The target is cytochrome C55X NirC from Methylomonas.

Target sequence: MRLAWVLGVFCFGVCADEPGAARQQELENMLKHDCGSCHGLPPKGGLGPSLMPDALAGKNDALLFDAIRNGRAGTAMPSWRPFLNDAEIRWMVGRLRQR

Starting minibinder sequence: SEEKRQRILARFERAVAELARSRLSDRERRALETLRDSTRQLRAALAAGAPTLQFVSQAILAYSILRRERGEKPIPFREFLEIFQ

Here is the predicted structure of the unmutated complex.
């Protein structure tokens, strides 16, 4: 049962195409400069809520993915879809949890 | 103030007009198209008295990325956003 999880659909976190090293550096800079302009640096909160790992612990990955990809209507959180593909957004969600 | 909002909108519109005639990378083109679309939506929302916040933040983000790609200094995101609150 658990082996099918690892080898199947849920293997995408490990087996998925990650951004290359140069792109990962660009994404780190975006976290600092673009996300940081609202969420702070470190992202303890500002105009936007905290993105520290303890603040994210109660939120599943799908929620975080959707907020980044599509933004939050009626708020200052913009859609990042023009600038990030789905794999890059997944990478950023994982990266935010590791900080 | 309404004057400051109109000055920022004019900056976005001027950038769109000037750069539409330039050779742009794919990333610059996507940012320019996003800026154009979000600025159009922002003007429409202001005219209708509708919520503006996501449209203005989308425009500021696109403009900031466009400036970075062109080697220009970043804009003061928080201060621009606050003008529309």
């Amino acid at each position: 049962m658990r082996l099918a999880w690892v080898l199947g659909v849920f293997c995408f976190g490990v087996c998925a195409d990650e951004p290359g090293a140069a792109r990962q550096q660009e994404l780190e800079n975006m976290l600092k400069h673009d996300c940081g302009s609202c969420h702070g640096l470190p992202p303890k909160g500002g105009l936007g809520p905290s993105l520290m790992p303890d603040a994210l612990a109660g939120k599943n990955d799908a929620l975080l993915f959707d907020a980044i990809r599509n933004g939050r209507a009626g708020t200052a959180m913009p859609s990042w879809r023009p600038f990030l593909n789905d794999a890059e957004i997944r990478w950023m969600v994982g990266r935010l949890r590791q900080r | 103030s309404e004057e400051k909002r109109q000055r920022i909108l004019a900056r976005f519109e001027r950038a769109v007009a000037e750069l539409a005639r330039s050779r742009l990378s794919d990333r610059e083109r996507r940012a320019l198209e996003t800026l154009r679309d979000s600025t159009r939506q922002l003007r429409a929302a202001l005219a209708a008295g509708a919520p503006t916040l996501q449209f203005v933040s989308q425009a500021i983000l696109a403009y900031s990325i466009l400036r970075r790609e062109r080697g220009e200094k970043p804009i003061p995101f928080r201060e621009f956003l606050e003008i529309f609150q």

Every structure and outcome here is a computed prediction about the interface, and none has been measured at the bench.

The first mutant carries Gln58→His in the binder's third helix, and the modelled interaction is weaker than in the starting design, our initial baseline. Gln58 lies against the target's Pro78 and Ser79 and hydrogen-bonds to the Ser79 backbone. Histidine keeps that bond and the proline contact but stops packing against Ser79, so the rigid ring probably fits this loop less well.

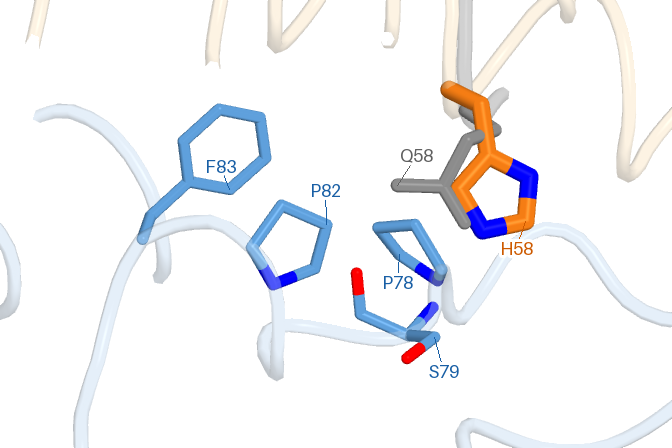
Gln58→His near the target's Pro78 and Ser79, with the old side chain in gray, the new one in orange and target residues in blue. Throughout, dashed lines are the polar contacts of just the one model drawn; a bond that most other predictions lack is treated as absent in the text.

Gln58→Leu, at the same position, is computed to be strongly unfavorable. No reliable binding arrangement emerges, so there are no new contacts to inspect. Leucine's side chain cannot hydrogen-bond, which suggests that the link to the target's Ser79 backbone, preserved by histidine, matters.

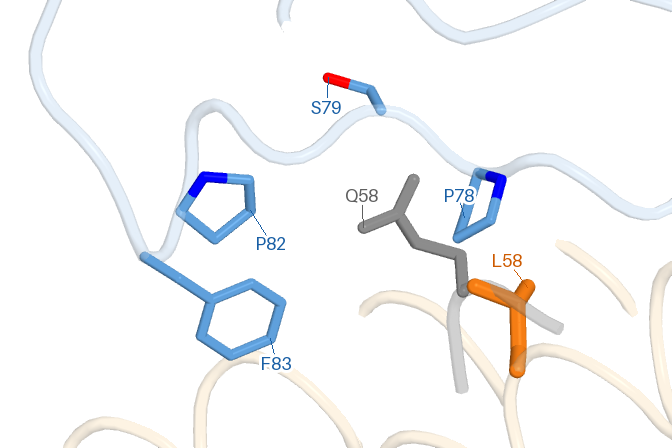
Gln58→Leu beside the target's Pro78 and Ser79.

Combining Thr34→Tyr, Leu61→Phe and Arg78→Trp makes the modelled interaction much weaker. In the baseline, Thr34 of helix 2 rests on the target's Pro82 and Phe83, Leu61 of helix 3 on its Asp34, Pro78, Trp80 and Phe83, and Arg78 of helix 4 on its Leu47. The mutant has no convincing placement. Three bulky rings may crowd the interface, but none can be blamed individually.

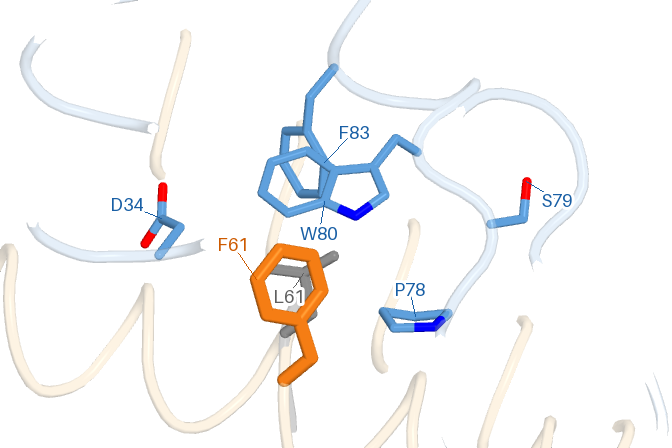
Leu61→Phe with the target's Asp34, Pro78, Trp80 and Phe83.

With Leu46→Ala, Gln54→Glu and Ala62→Met together, the computed effect is heavily unfavorable, and the binder's position becomes uncertain. Its Leu46 has no consistent target contact and Ala62 only grazes the target's Phe83, whereas Gln54 bonds to the backbones of the target's Thr75 and Met77. Glutamate lacks the amide that can donate to a backbone carbonyl, making it a suspect, though either other swap could disturb the binder's own packing.

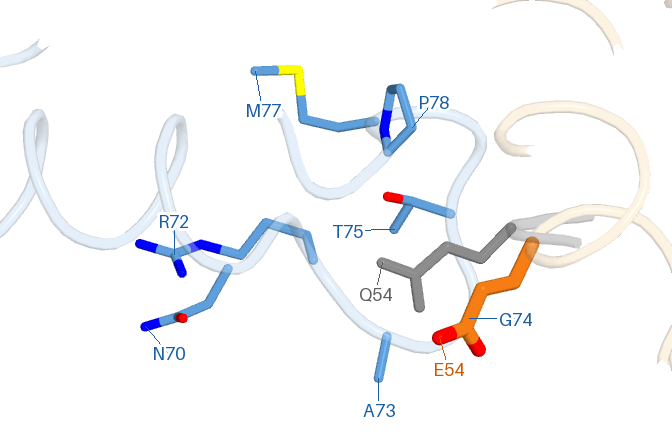
Gln54→Glu beside the target loop containing Thr75 and Met77.

Arg78→Gln leaves the modelled interaction essentially unchanged. Glutamine leans on the target's Leu47 just as arginine does, so this contact seems to need some aliphatic stem but no charge.

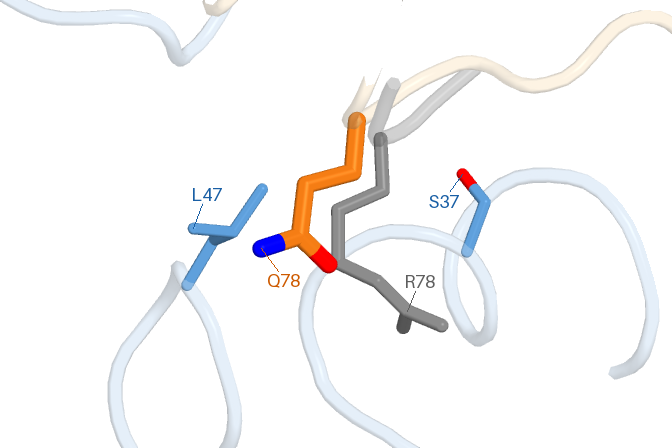
Arg78→Gln near the target's Ser37 and Leu47.

Arg78→Lys is computed to be about neutral too. Lysine also lies against the target's Leu47, consistent with a position indifferent to the exact polar tip. The baseline keeps arginine.

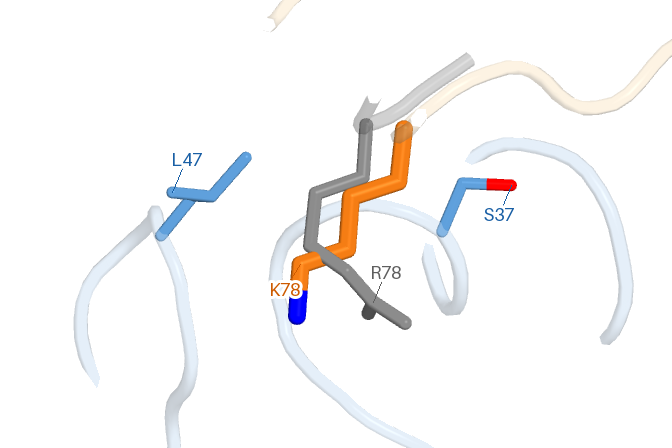
Arg78→Lys with the target's Ser37 and Leu47.

Swapping Ser57→Asp in helix 3 weakens the modelled interaction sharply. The small serine tucks against the target's Ala76 and hydrogen-bonds to its backbone, while the mutant finds no dependable docking position. A larger, charged carboxylate is probably hard to accommodate so close to the main chain.

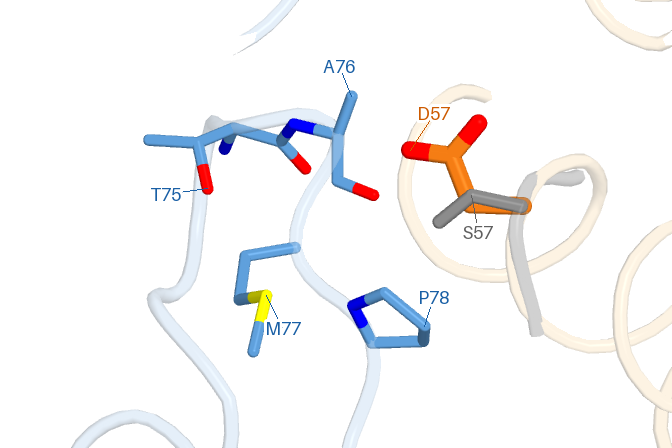
Ser57→Asp against the target's Thr75, Ala76, Met77 and Pro78.

Arg68→Met, further along that helix, is computed to be unfavorable. Arginine forms a salt bridge with the target's Asp34, which uncharged methionine cannot replace. The mutant's placement is unresolved, but losing that ion pair is the likely cost.

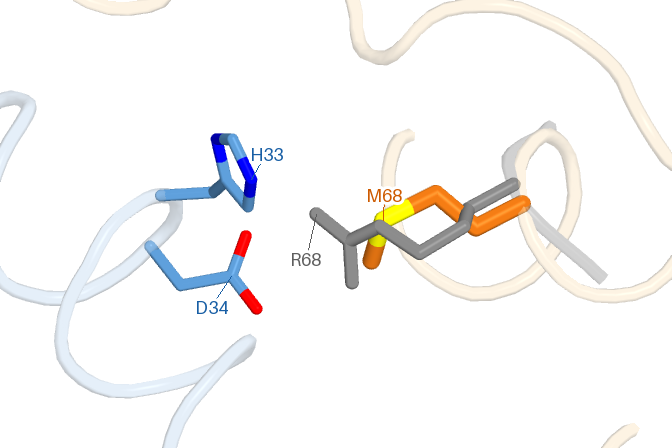
Arg68→Met near the target's His33 and Asp34.

The next mutant combines Ser22→Gln, Leu53→Gln and Ile65→Met, and the modelled interaction gets stronger. Binder position 22, in a loop, has no steady contact before or after. In helix 3, Leu53 packs on the target's Thr75 and Ala76, while glutamine only brushes them and Gly74. Ile65 reaches just the target's Phe83, but the longer, flexible methionine also meets Met30 and Trp80. Fuller coverage of that hydrophobic patch is a plausible explanation, although the swap is not tested alone. All three enter the baseline.

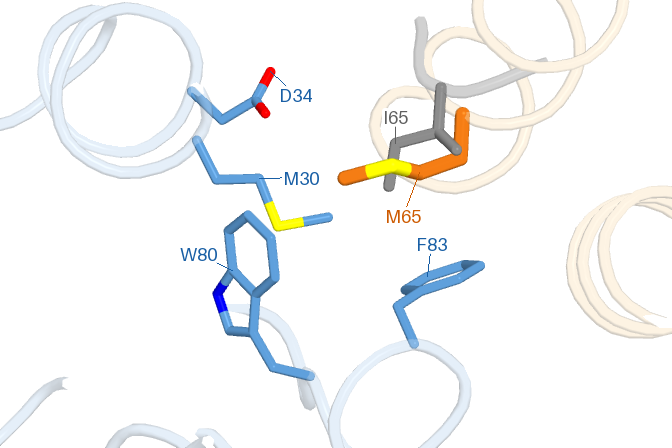
Ile65→Met among the target's Met30, Trp80 and Phe83.

Thr34→Ser, Gln53→Gly and Leu81→Phe together prove very unfavorable in the calculation. Serine, lacking threonine's methyl group, keeps the target's Pro82 but loses Phe83, and the binder's Arg30 drops its hydrogen bond to the Pro82 backbone. Gly53 still skims the target's Thr75 and Ala76, though glycine may loosen the helix. In helix 4, Phe81 settles on the target's Leu47, where leucine lightly touched Cys38, Leu47 and Ala76. The losses could outweigh that gain, but the swaps cannot be separated.

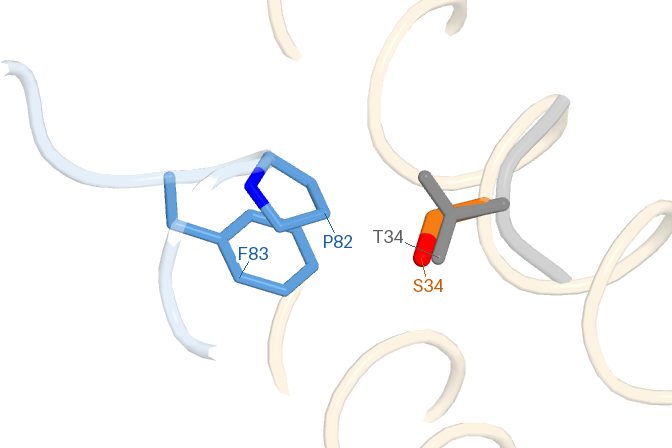
Thr34→Ser beside the target's Pro82 and Phe83.

Ser64→Arg, in helix 3, strengthens the modelled interaction. Serine scarcely reaches the target's Asp34, whereas arginine forms a salt bridge with it and a hydrogen bond to the backbone of neighboring His33. Length and positive charge both appear useful here, one helical turn from the binder's Arg68. Arg64 joins the baseline.

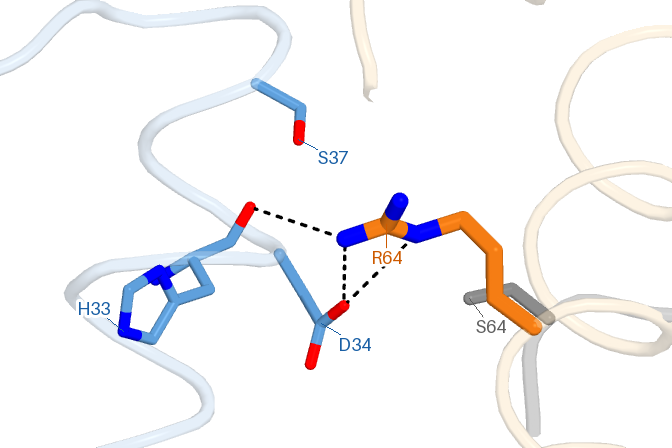
Arg64 replacing serine near the target's His33, Asp34 and Ser37.

When Arg27→Lys, Pro51→Tyr and Arg64→His are made together, the modelled interaction becomes far weaker. Arg27 of helix 2 pairs with the target's Glu26, despite the like charge of its Arg23 nearby, and lysine holds no lasting contact. Binder loop position 51 stays clear of the target either way. His64 hydrogen-bonds to the target's Asp34 but gives up the salt bridge and the His33 bond. Elsewhere, the binder's Gln54 gains a bond to the target's Asn70 backbone, while its Gln58 slips off the target's Pro78. The lost ion pairs are likely contributors, in unknown proportions.

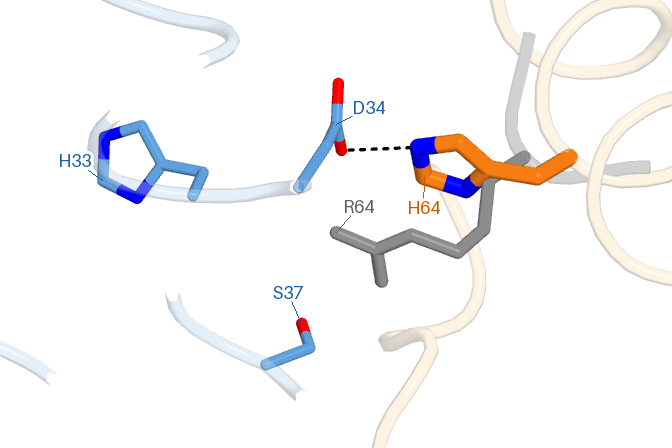
Arg64→His with the target's His33 and Asp34.

Phe84→Leu, near the end of helix 4, makes little computed difference. Phenylalanine contacts the target's Leu47 and Ala76, while leucine retains only Leu47, and the binder's Gln54 again picks up the target's Asn70 backbone. The ring seems dispensable, but the swap is not adopted.

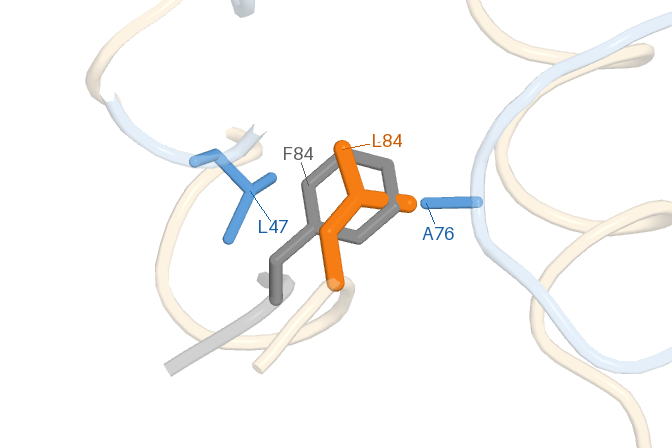
Phe84→Leu near the target's Leu47 and Ala76.

With Leu61→Met, the modelled interaction holds about level, and the baseline keeps leucine. Leu61 currently sits on the target's Pro78, Trp80 and Phe83. Methionine keeps Trp80 and trades the others for Asp34, while the binder's Ala62 comes against the target's Phe83. This looks like an even exchange of packing.

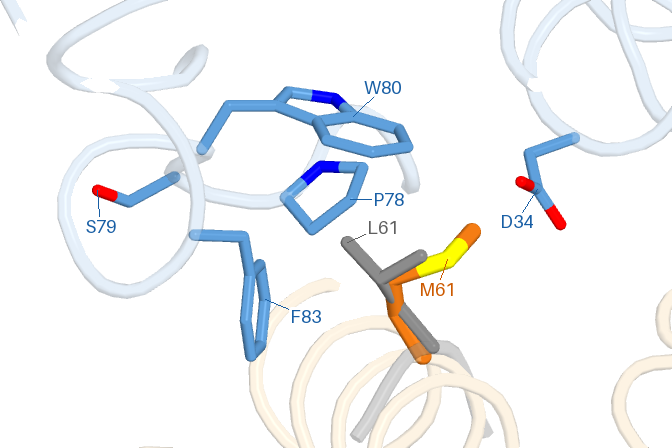
Leu61→Met amid the target's Asp34, Pro78, Trp80 and Phe83.

Gln53→Glu is computed to be neither a gain nor a loss, so glutamine stays. Both side chains rest on the target's Thr75, and the bond from the binder's Gln54 to the target's Asn70 backbone reappears. Position 53 apparently tolerates a negative charge.

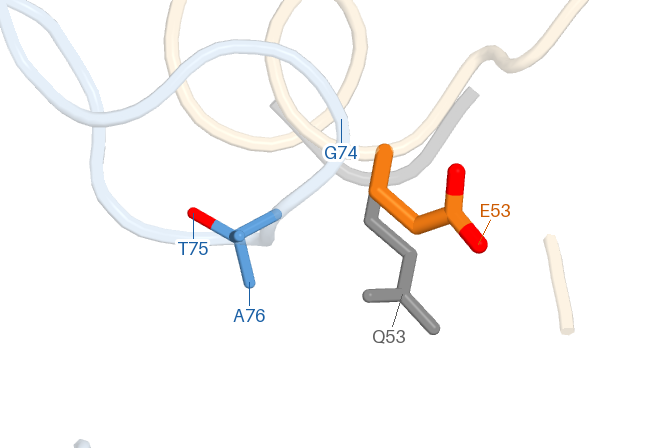
Gln53→Glu beside the target's Gly74, Thr75 and Ala76.

Arg68→Gln greatly weakens the modelled interaction. The salt bridge to the target's Asp34 disappears, and glutamine makes no stable contact in its place. Taken with the methionine result, this points to a need for positive charge and reach, even with Arg64 in the binder.

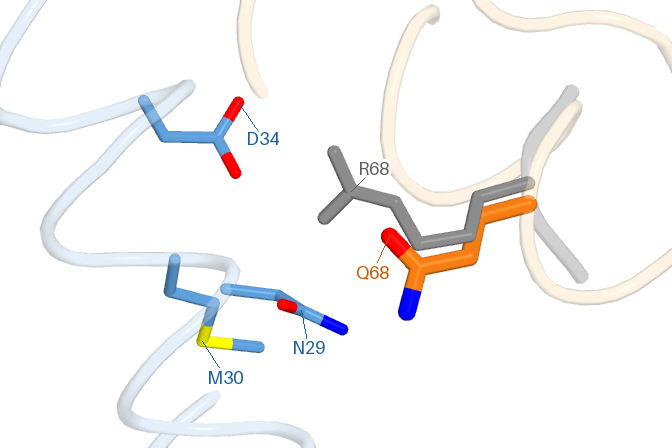
Arg68→Gln near the target's Asn29, Met30 and Asp34.

Phe84→Ala is computed to be favorable and is kept. Alanine gives up the ring's packing on the target's Leu47 and Ala76 and makes no steady contact itself, so the contacts do not explain the gain. Removing bulk might let the binder settle better, though the partial trim to leucine brought no clear benefit.

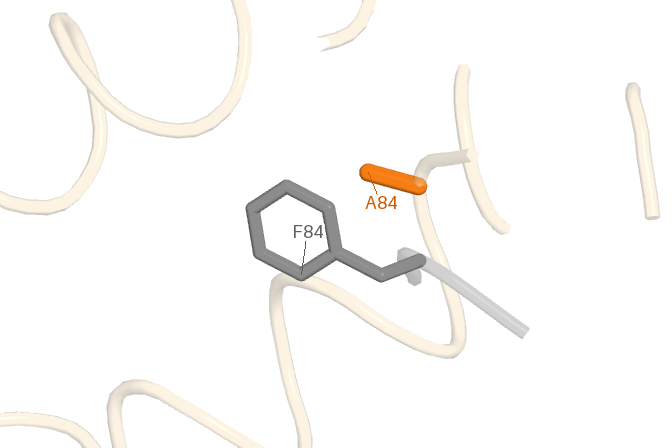
Phe84→Ala, with the old binder laid onto the new pose and no target residue close enough to be drawn.

This mutant is the best of the run, with a confidently predicted interface and a modelled interaction far stronger than at the start. It carries Ser22→Gln, Leu53→Gln, Ser64→Arg, Ile65→Met and Phe84→Ala.

Final sequence: SEEKRQRILARFERAVAELARQRLSDRERRALETLRDSTRQLRAALAAGAPTQQFVSQAILAYRMLRRERGEKPIPFREFLEIAQ

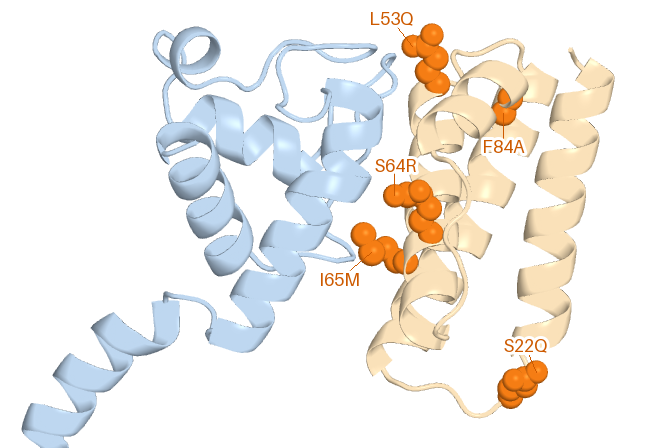
The final complex, with the target in pale blue, the binder in pale orange and side chains that differ from the start as orange spheres.

The predictions favor a binder whose third helix carries most of the interface. Against the target loop from Asn70 to Ser79, they favor neutral polar side chains that hydrogen-bond to backbone: Gln54, a small Ser57 and Gln58. The target's patch of Met30, Trp80 and Phe83 suits flexible hydrophobic residues, with leucine or methionine at binder position 61 and, on less direct evidence, methionine at 65. Its Asp34 is best met by arginines at both 64 and 68.

From helix 2, the favored design keeps Arg27 on the target's Glu26, and Arg30 and Thr34 on its Pro82, though none is tested alone. In helix 4, Phe77 and Leu81 rest on the target's Ser37 and Ala76, and a small alanine is preferred at 84. Binder positions 53 and 78 accept the longer polar residues tried there. The predictions argue against aspartate at 57, leucine or histidine at 58, an uncharged residue at 68, and adding several aromatic rings to the interface at once.